Scientist: The target is a DUF6883 domain-containing protein from Acidobacteriota, and the binder is an 87-residue minibinder.

The target sequence is: MRLPNAERALIDRTKLEGYLLSTAHPIGRFKARFFAALGFTADHWEVLEEALREQHLHQDAEAGVQDEQGQRFSIRAILRGPTGASEMMVSVWFMRTGEDHARFVTAYPGETK

The starting binder is: SPSPGEIKRNLEKVERTLELLVEHVEEIDFNRAFAREVLFMIGDEIKDPSVRRRFKRLVRKLFAGDDSLVDIVKQLLAFVKEQVGAQ

The predicted pose of the binder on its target:
Amino acid sequence: MRLPNAERALIDRTKLEGYLLSTAHPIGRFKARFFAALGFTADHWEVLEEALREQHLHQDAEAGVQDEQGQRFSIRAILRGPTGASEMMVSVWFMRTGEDHARFVTAYPGETK
Amino acid sequence: SPSPGEIKRNLEKVERTLELLVEHVEEIDFNRAFAREVLFMIGDEIKDPSVRRRFKRLVRKLFAGDDSLVDIVKQLLAFVKEQVGAQ
């Protein structure tokens, strides 16, 4: 399936700049190493946002956990970075109850075969 | 080579990192292979070579078994707490 209304999905700058790309974040720094290997940096967080929207957002999504707060989705697809390197990645999205679009939650390396 | 004070401070930082992982296991979460890799990276940050080697050996042992990710991180945290107390 596809994310509902994927064109209107929201990606919070702080999730990218302050967590996933932050080498200073106590936990996020381990994910930042993955994104840095692809060429993504906190100083240019918008490059990662653009890559997520262009390469990942419209790929096939799996519905995950649903509760009274909303519906989780995951997308497993290749992400290509500014260095030209590509890696499998999983992005996680959440659609709040009563909304018709998803919000970016997090991402992490996918397993390769 | 690091001083005894540097070793203790470094182990206390590793301890705090593992405490955060226990609280936020969903952040390293749903990819067991990635979680294993993160724990090896944390091991690489240990300055004491003997403790670093034993930590990494414990990571390998725990991931070979059936323990949940939370239980693995808790056991590694317990190991590091013991090393901090031994300084």

What does the site look like?

Colleague: The structures and the effects on binding are all computed, not measured. The binder's first two helices lie against target Pro26, Ile27 and Phe30, a hydrophobic patch bordered by Arg29, Lys31 and Arg33. The loop between those helices and the start of the second reach target Tyr108 and Pro109. Each candidate is compared with the template, the best design so far.

Scientist: Take T17L/N31L. Binder Thr17, in the first helix, touches target Phe30. Binder Asn31, in the loop, rests on target Tyr108 and hydrogen-bonds to the Pro109 backbone. Is predicted binding stronger or weaker?

Colleague: Much weaker. The binder no longer has a reliable modelled placement. Leucine's side chain cannot make asparagine's hydrogen bond, which may matter, but either replacement could be responsible.

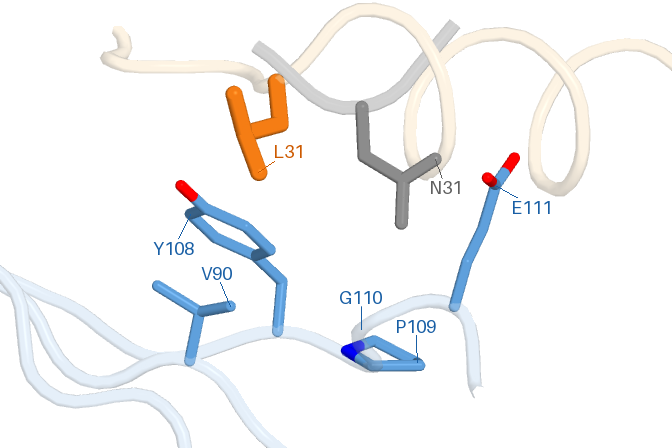
Close-up of N31L with target Val90, Tyr108, Pro109, Gly110 and Glu111, showing the old side chain in gray, the new in orange and target residues in blue. Here and below, any dashes link polar atoms that lie close in one sampled model; some don't hold up in repeat predictions, and the text doesn't count them.

Scientist: Binder Phe34, in the second helix, lies against target Lys31, Tyr108 and Pro109. Should I expect F34H to leave binding intact, or change it?

Colleague: Expect a large change for the worse. Histidine keeps those neighbours, though binder His24 loses target Ile27. A smaller, more polar ring probably suits this largely nonpolar contact less well.

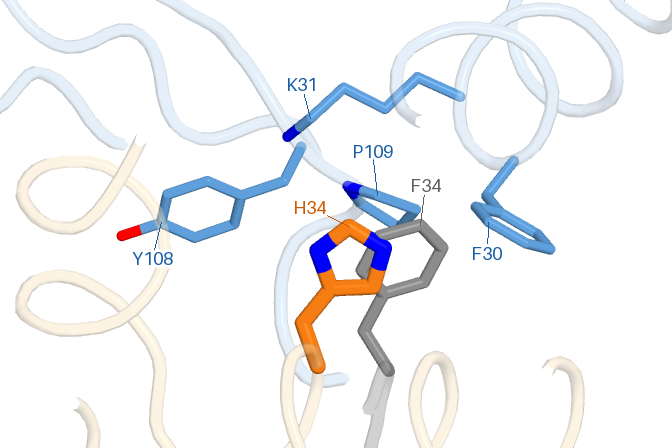
F34H with target Phe30, Lys31, Tyr108 and Pro109.

Scientist: Would F34I, replacing that same ring, help or hurt the interaction?

Colleague: It is predicted to hurt badly. Isoleucine reaches target Tyr108 and Pro109 but not Lys31, and binder Leu20 loses target Ile27. Hydrophobicity alone seems insufficient without phenylalanine's size and flat shape.

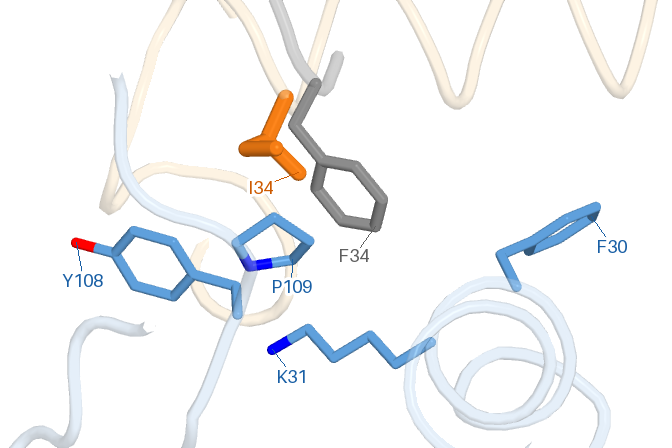
F34I with target Phe30, Lys31, Tyr108 and Pro109.

Scientist: In the binder's loop, Asp29 only grazes target Tyr108, while binder Asn31 engages target Tyr108 and Pro109. Does D29W/N31H gain affinity?

Colleague: No, predicted affinity falls. Trp29 finds no lasting partner. His31 meets target Tyr108 and Glu111, and the binder's own Phe30 picks up target Tyr108, but the hydrogen bond to Pro109 is gone. That loss is a plausible cause, though neither replacement is isolated.

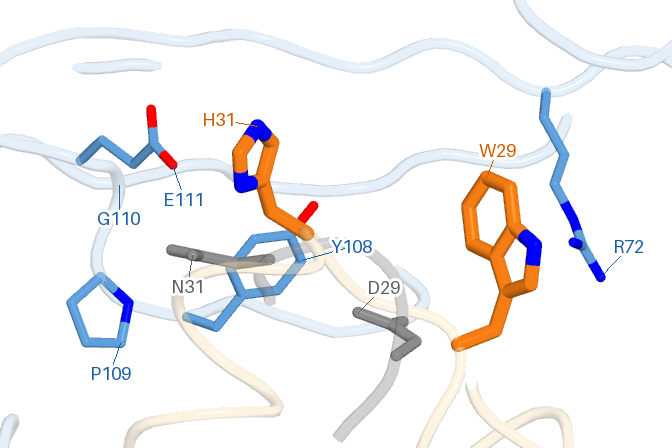
D29W/N31H with target Arg72, Tyr108, Pro109, Gly110 and Glu111.

Scientist: Binder Glu27, in the first helix, has no persistent contact with the target. Pick the word for E27D's predicted binding: stronger or weaker?

Colleague: Stronger, by a large margin, so E27D enters the template. Aspartate keeps the charge on a shorter side chain and has no persistent contact either, so its contacts don't explain the gain.

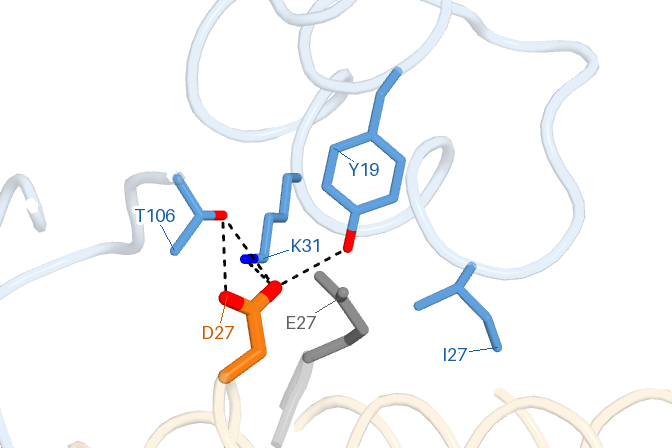
E27D with target Tyr19, Ile27, Lys31 and Thr106.

Scientist: Binder Leu21, also in the first helix, sits against target Ile27. Should I expect L21W to preserve binding or change it?

Colleague: The modelled binding becomes far worse. Tryptophan still touches target Ile27, which gains binder Ile28 as a neighbour but loses binder His24. The bulky ring may disturb the fit around it.

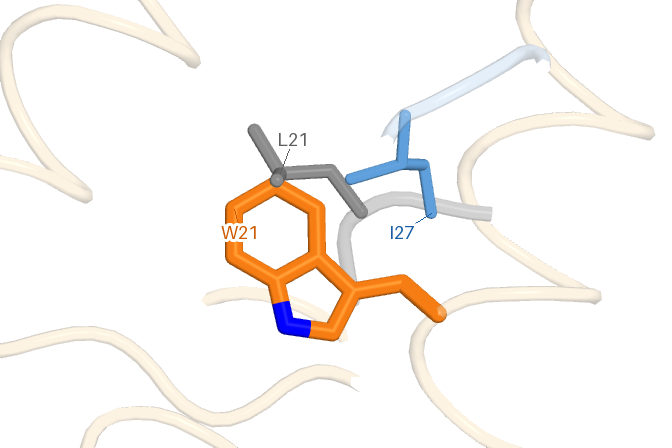
L21W with target Ile27.

Scientist: Binder Ala33, early in the second helix, has no regular partner on the target. Would A33K help or hurt?

Colleague: Hurt, according to the prediction. Lysine merely brushes target Thr112, so it may bring a long, charged chain to the edge of the interface with little in return.

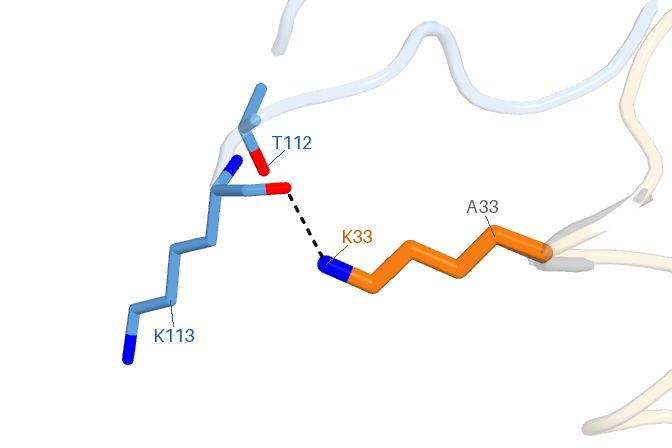
A33K with target Thr112 and Lys113.

Scientist: I28G/A33S changes that alanine along with binder Ile28, a loop residue that also lacks a stable target contact. Is this a gain in affinity?

Colleague: Yes, predicted affinity improves, and both replacements join E27D in the template. Gly28 lightly touches target Thr106 and Tyr108, and Ser33 rests against target Glu111. Glycine may let the loop settle differently, and a small polar serine may suit that edge better than lysine, but the credit can't be divided.

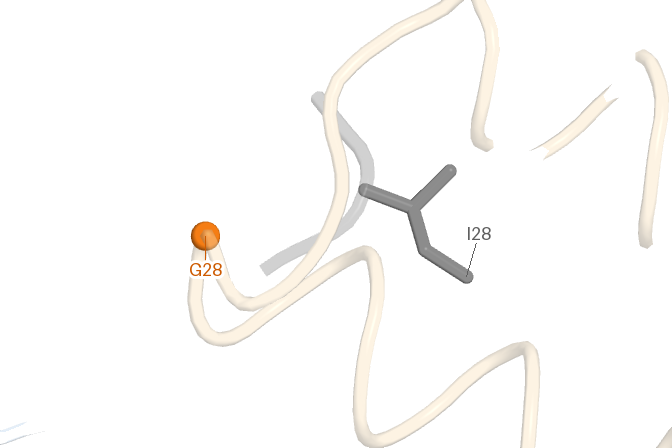
I28G, with the old binder laid onto the new pose and no target residue close enough to draw.

Scientist: Binder Ser3, near the chain's start, has no lasting target contact, while binder Asp27 now hydrogen-bonds through its backbone to target Arg72. Is S3N/D27E predicted to bind more strongly or more weakly?

Colleague: Neither; it's about equal, and the template stays. Asn3 finds no partner, and Glu27 keeps the backbone bond. Aspartate's earlier advantage may depend on the surrounding sequence, although S3N clouds the comparison.

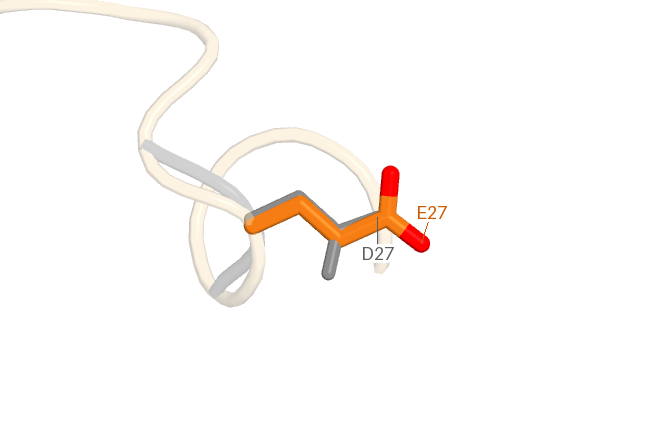
D27E, with no target residue close enough to draw.

Scientist: Binder Phe40, in the second helix, doesn't consistently touch the target. Should I expect F40L to leave binding intact?

Colleague: Yes, computed binding is about the same, and the replacement isn't adopted. Leucine doesn't engage the target either, which probably explains why the ring can go.

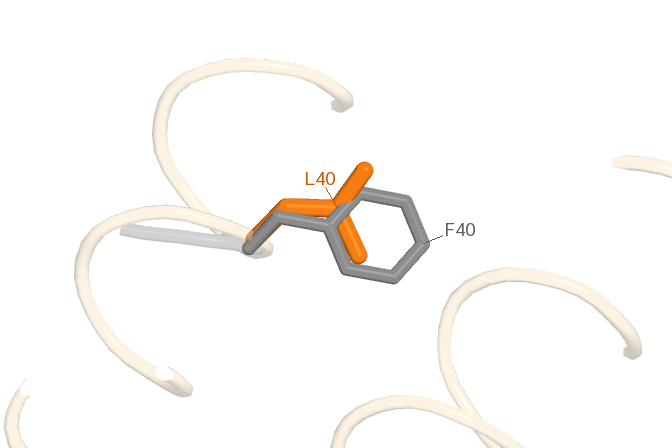
F40L, with no target residue near enough to show.

Scientist: Binder Asn31 still contacts target Tyr108 and the Pro109 backbone. Would N31K alone help or hurt?

Colleague: It hurts predicted binding. Lysine stays against target Tyr108 but loses the hydrogen bond, and binder Phe34 loses a contact that the template makes with target Phe30. This single replacement suggests that asparagine's short amide is well placed to reach the target backbone.

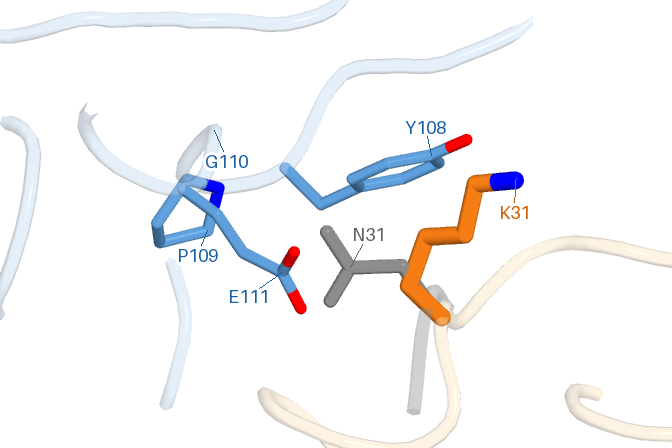
N31K with target Tyr108, Pro109, Gly110 and Glu111.

Scientist: In this template, binder Asp29 nestles against target Tyr19 and Thr106 and hydrogen-bonds to both. It also holds target Lys31 through a salt bridge and a backbone hydrogen bond. Does D29L/N31T, which replaces the loop's asparagine too, raise affinity?

Colleague: No, predicted affinity drops sharply. Leu29 keeps only the backbone bond and contact with target Thr106. Thr31 touches target Tyr108 and Glu111 without bonding to Pro109. Binder His24 loses target Tyr19, and binder Phe34 trades target Phe30 for Tyr108. Dismantling the loop's polar network is the likely cause, with each replacement's share unknown.

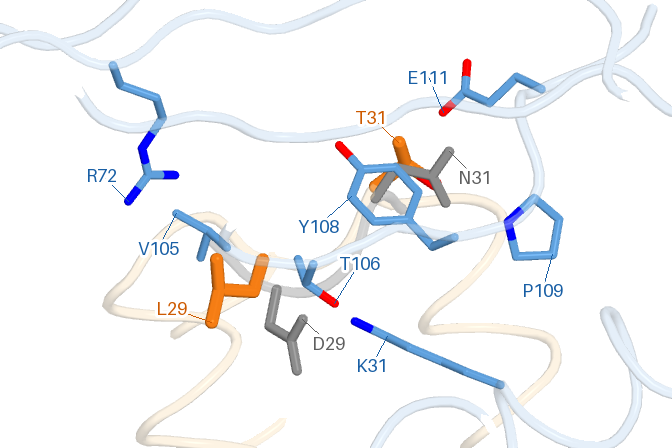
D29L/N31T with target Lys31, Arg72, Val105, Thr106, Tyr108, Pro109 and Glu111.

Scientist: Binder Leu20, in the first helix, covers target Pro26 and Ile27. Which word fits L20Y's predicted binding, stronger or weaker?

Colleague: Neither, so leucine stays. Tyrosine covers the same residues, suggesting there is room for a ring but little reward for it.

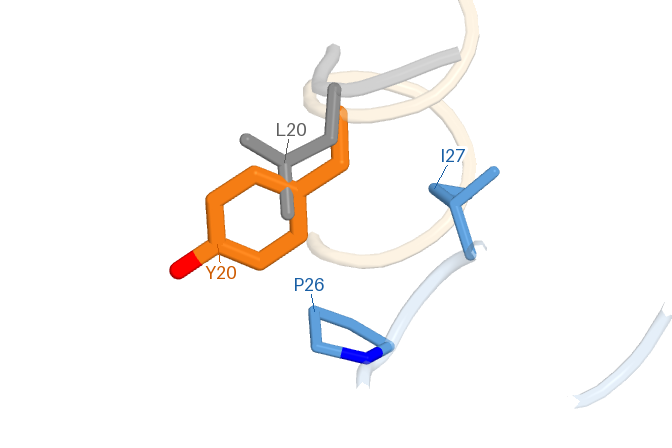
L20Y with target Pro26 and Ile27.

Scientist: Binder His24, in the first helix, touches target Ile27 and Tyr19 and hydrogen-bonds to the latter. Binder Phe34 now sits among target Phe30, Lys31 and Pro109. Should I expect H24I/F34V to change binding?

Colleague: Yes, expect it to be much worse. Ile24 retains only target Ile27, Val34 touches only target Tyr108, and binder Asn31 loses its bond to target Pro109. Lost hydrogen bonds and lost aromatic packing could both contribute.

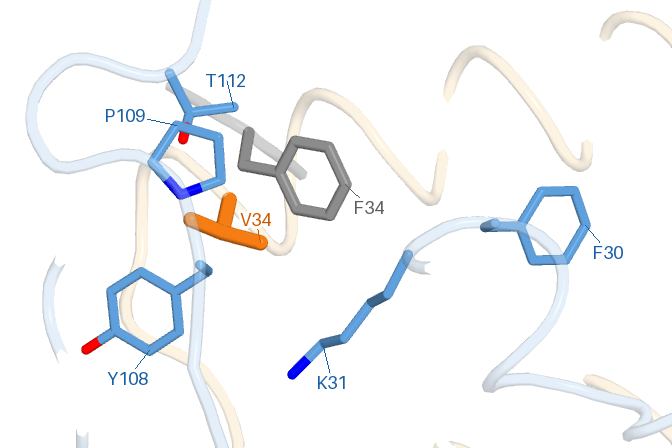
F34V with target Phe30, Lys31, Tyr108, Pro109 and Thr112.

Scientist: On the binder's second helix, Val38 and Met41 both lean on target Phe30, and the methionine also meets target Arg33. Would V38F/M41Y help or hurt?

Colleague: Neither, really, in the prediction, so the template is unchanged. The rings keep those contacts, and Phe38 adds target Ile27. Binder Phe34 gains target Tyr108, while target Phe30 gains binder Glu37 and loses binder Ile42. The extra bulk seems to rearrange the packing without improving it.

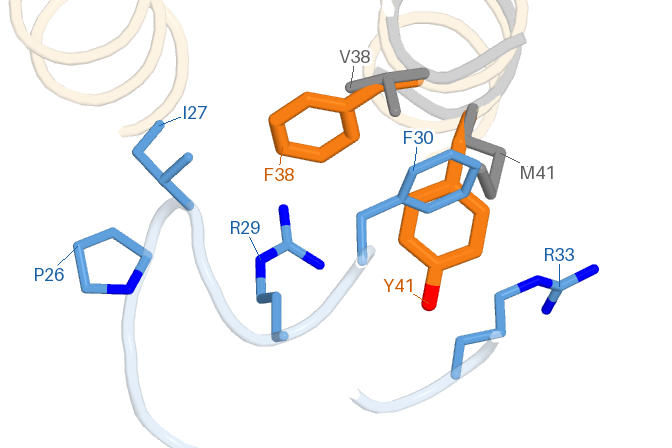
V38F/M41Y with target Pro26, Ile27, Arg29, Phe30 and Arg33.

Scientist: N31L/F34D replaces the binder's asparagine at target Tyr108 and Pro109, and its ring at target Phe30, Lys31 and Pro109. Is that a gain-of-affinity pair?

Colleague: No, it greatly reduces predicted affinity. Leu31 touches target Tyr108 and Glu111 without the hydrogen bond, Asp34 keeps only target Pro109, and binder Ser33 loses target Glu111. A charge probably fits poorly where the ring sat, and the missing amide may add to the cost.

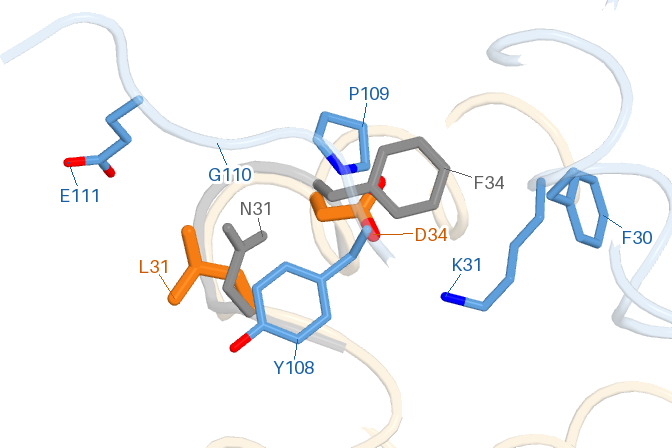
N31L/F34D with target Phe30, Lys31, Tyr108, Pro109, Gly110 and Glu111.

Scientist: Binder Asp27 has that backbone hydrogen bond to target Arg72. Is D27I's predicted binding stronger or weaker?

Colleague: About equal, so aspartate remains. Ile27 keeps the bond, and the backbone of binder Gly28 also bonds to target Arg72. An interaction made through the backbone may be why this template tolerates both glutamate and isoleucine here.

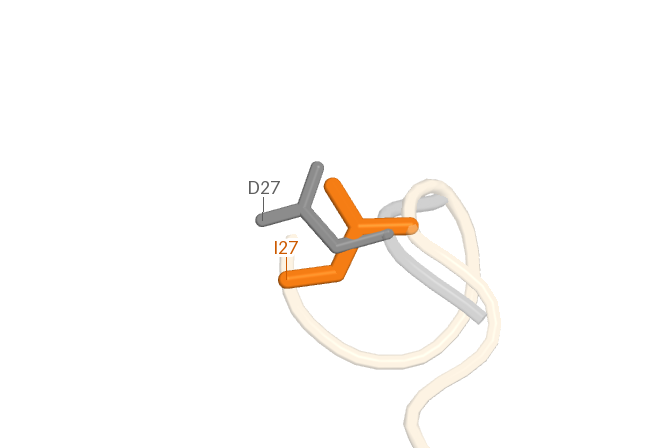
D27I, with no target residue close enough to draw.

Scientist: Which candidate comes out best overall?

Colleague: The one carrying E27D/I28G/A33S. Its predicted binding is far better than the starting binder's, and its interface is modelled with confidence.

Its sequence is: SPSPGEIKRNLEKVERTLELLVEHVEDGDFNRSFAREVLFMIGDEIKDPSVRRRFKRLVRKLFAGDDSLVDIVKQLLAFVKEQVGAQ

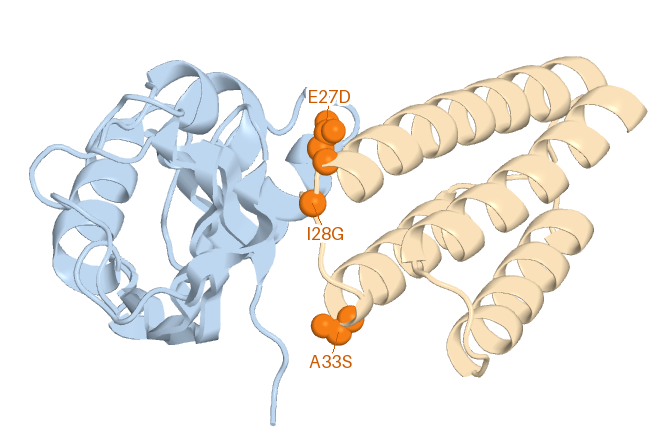
The whole final complex, with the target pale blue, the binder pale orange and the side chains that differ from the start as orange spheres.

Scientist: So what does this target want from a binder?

Colleague: The predictions favor hydrophobic helix faces beside a polar loop. Binder Leu20 and Leu21 cover the target's Pro26 and Ile27 patch. Binder Val38, Met41 and Ile42 surround target Phe30, and binder Glu45 pairs with target Arg29. Binder position 34 favors phenylalanine, since neither a polar ring nor a branched aliphatic chain stands in for it.

Among the polar contacts, they favor binder Asn31 for its bond to the target Pro109 backbone. Binder Asp29, facing target Tyr19, Lys31 and Thr106, and binder His24, facing target Tyr19, also look worth keeping, though that evidence comes from paired replacements. The binder's small Gly28 and Ser33 are favored together. Its Asp27 helps greatly in the starting sequence, but seems replaceable once that pair is present.

The predictions argue against stripping the loop's hydrogen-bonding side chains, or putting tryptophan at binder position 21 or lysine at 33. Aromatic rings at binder position 20, or at 38 and 41 together, are tolerated but bring no expected gain.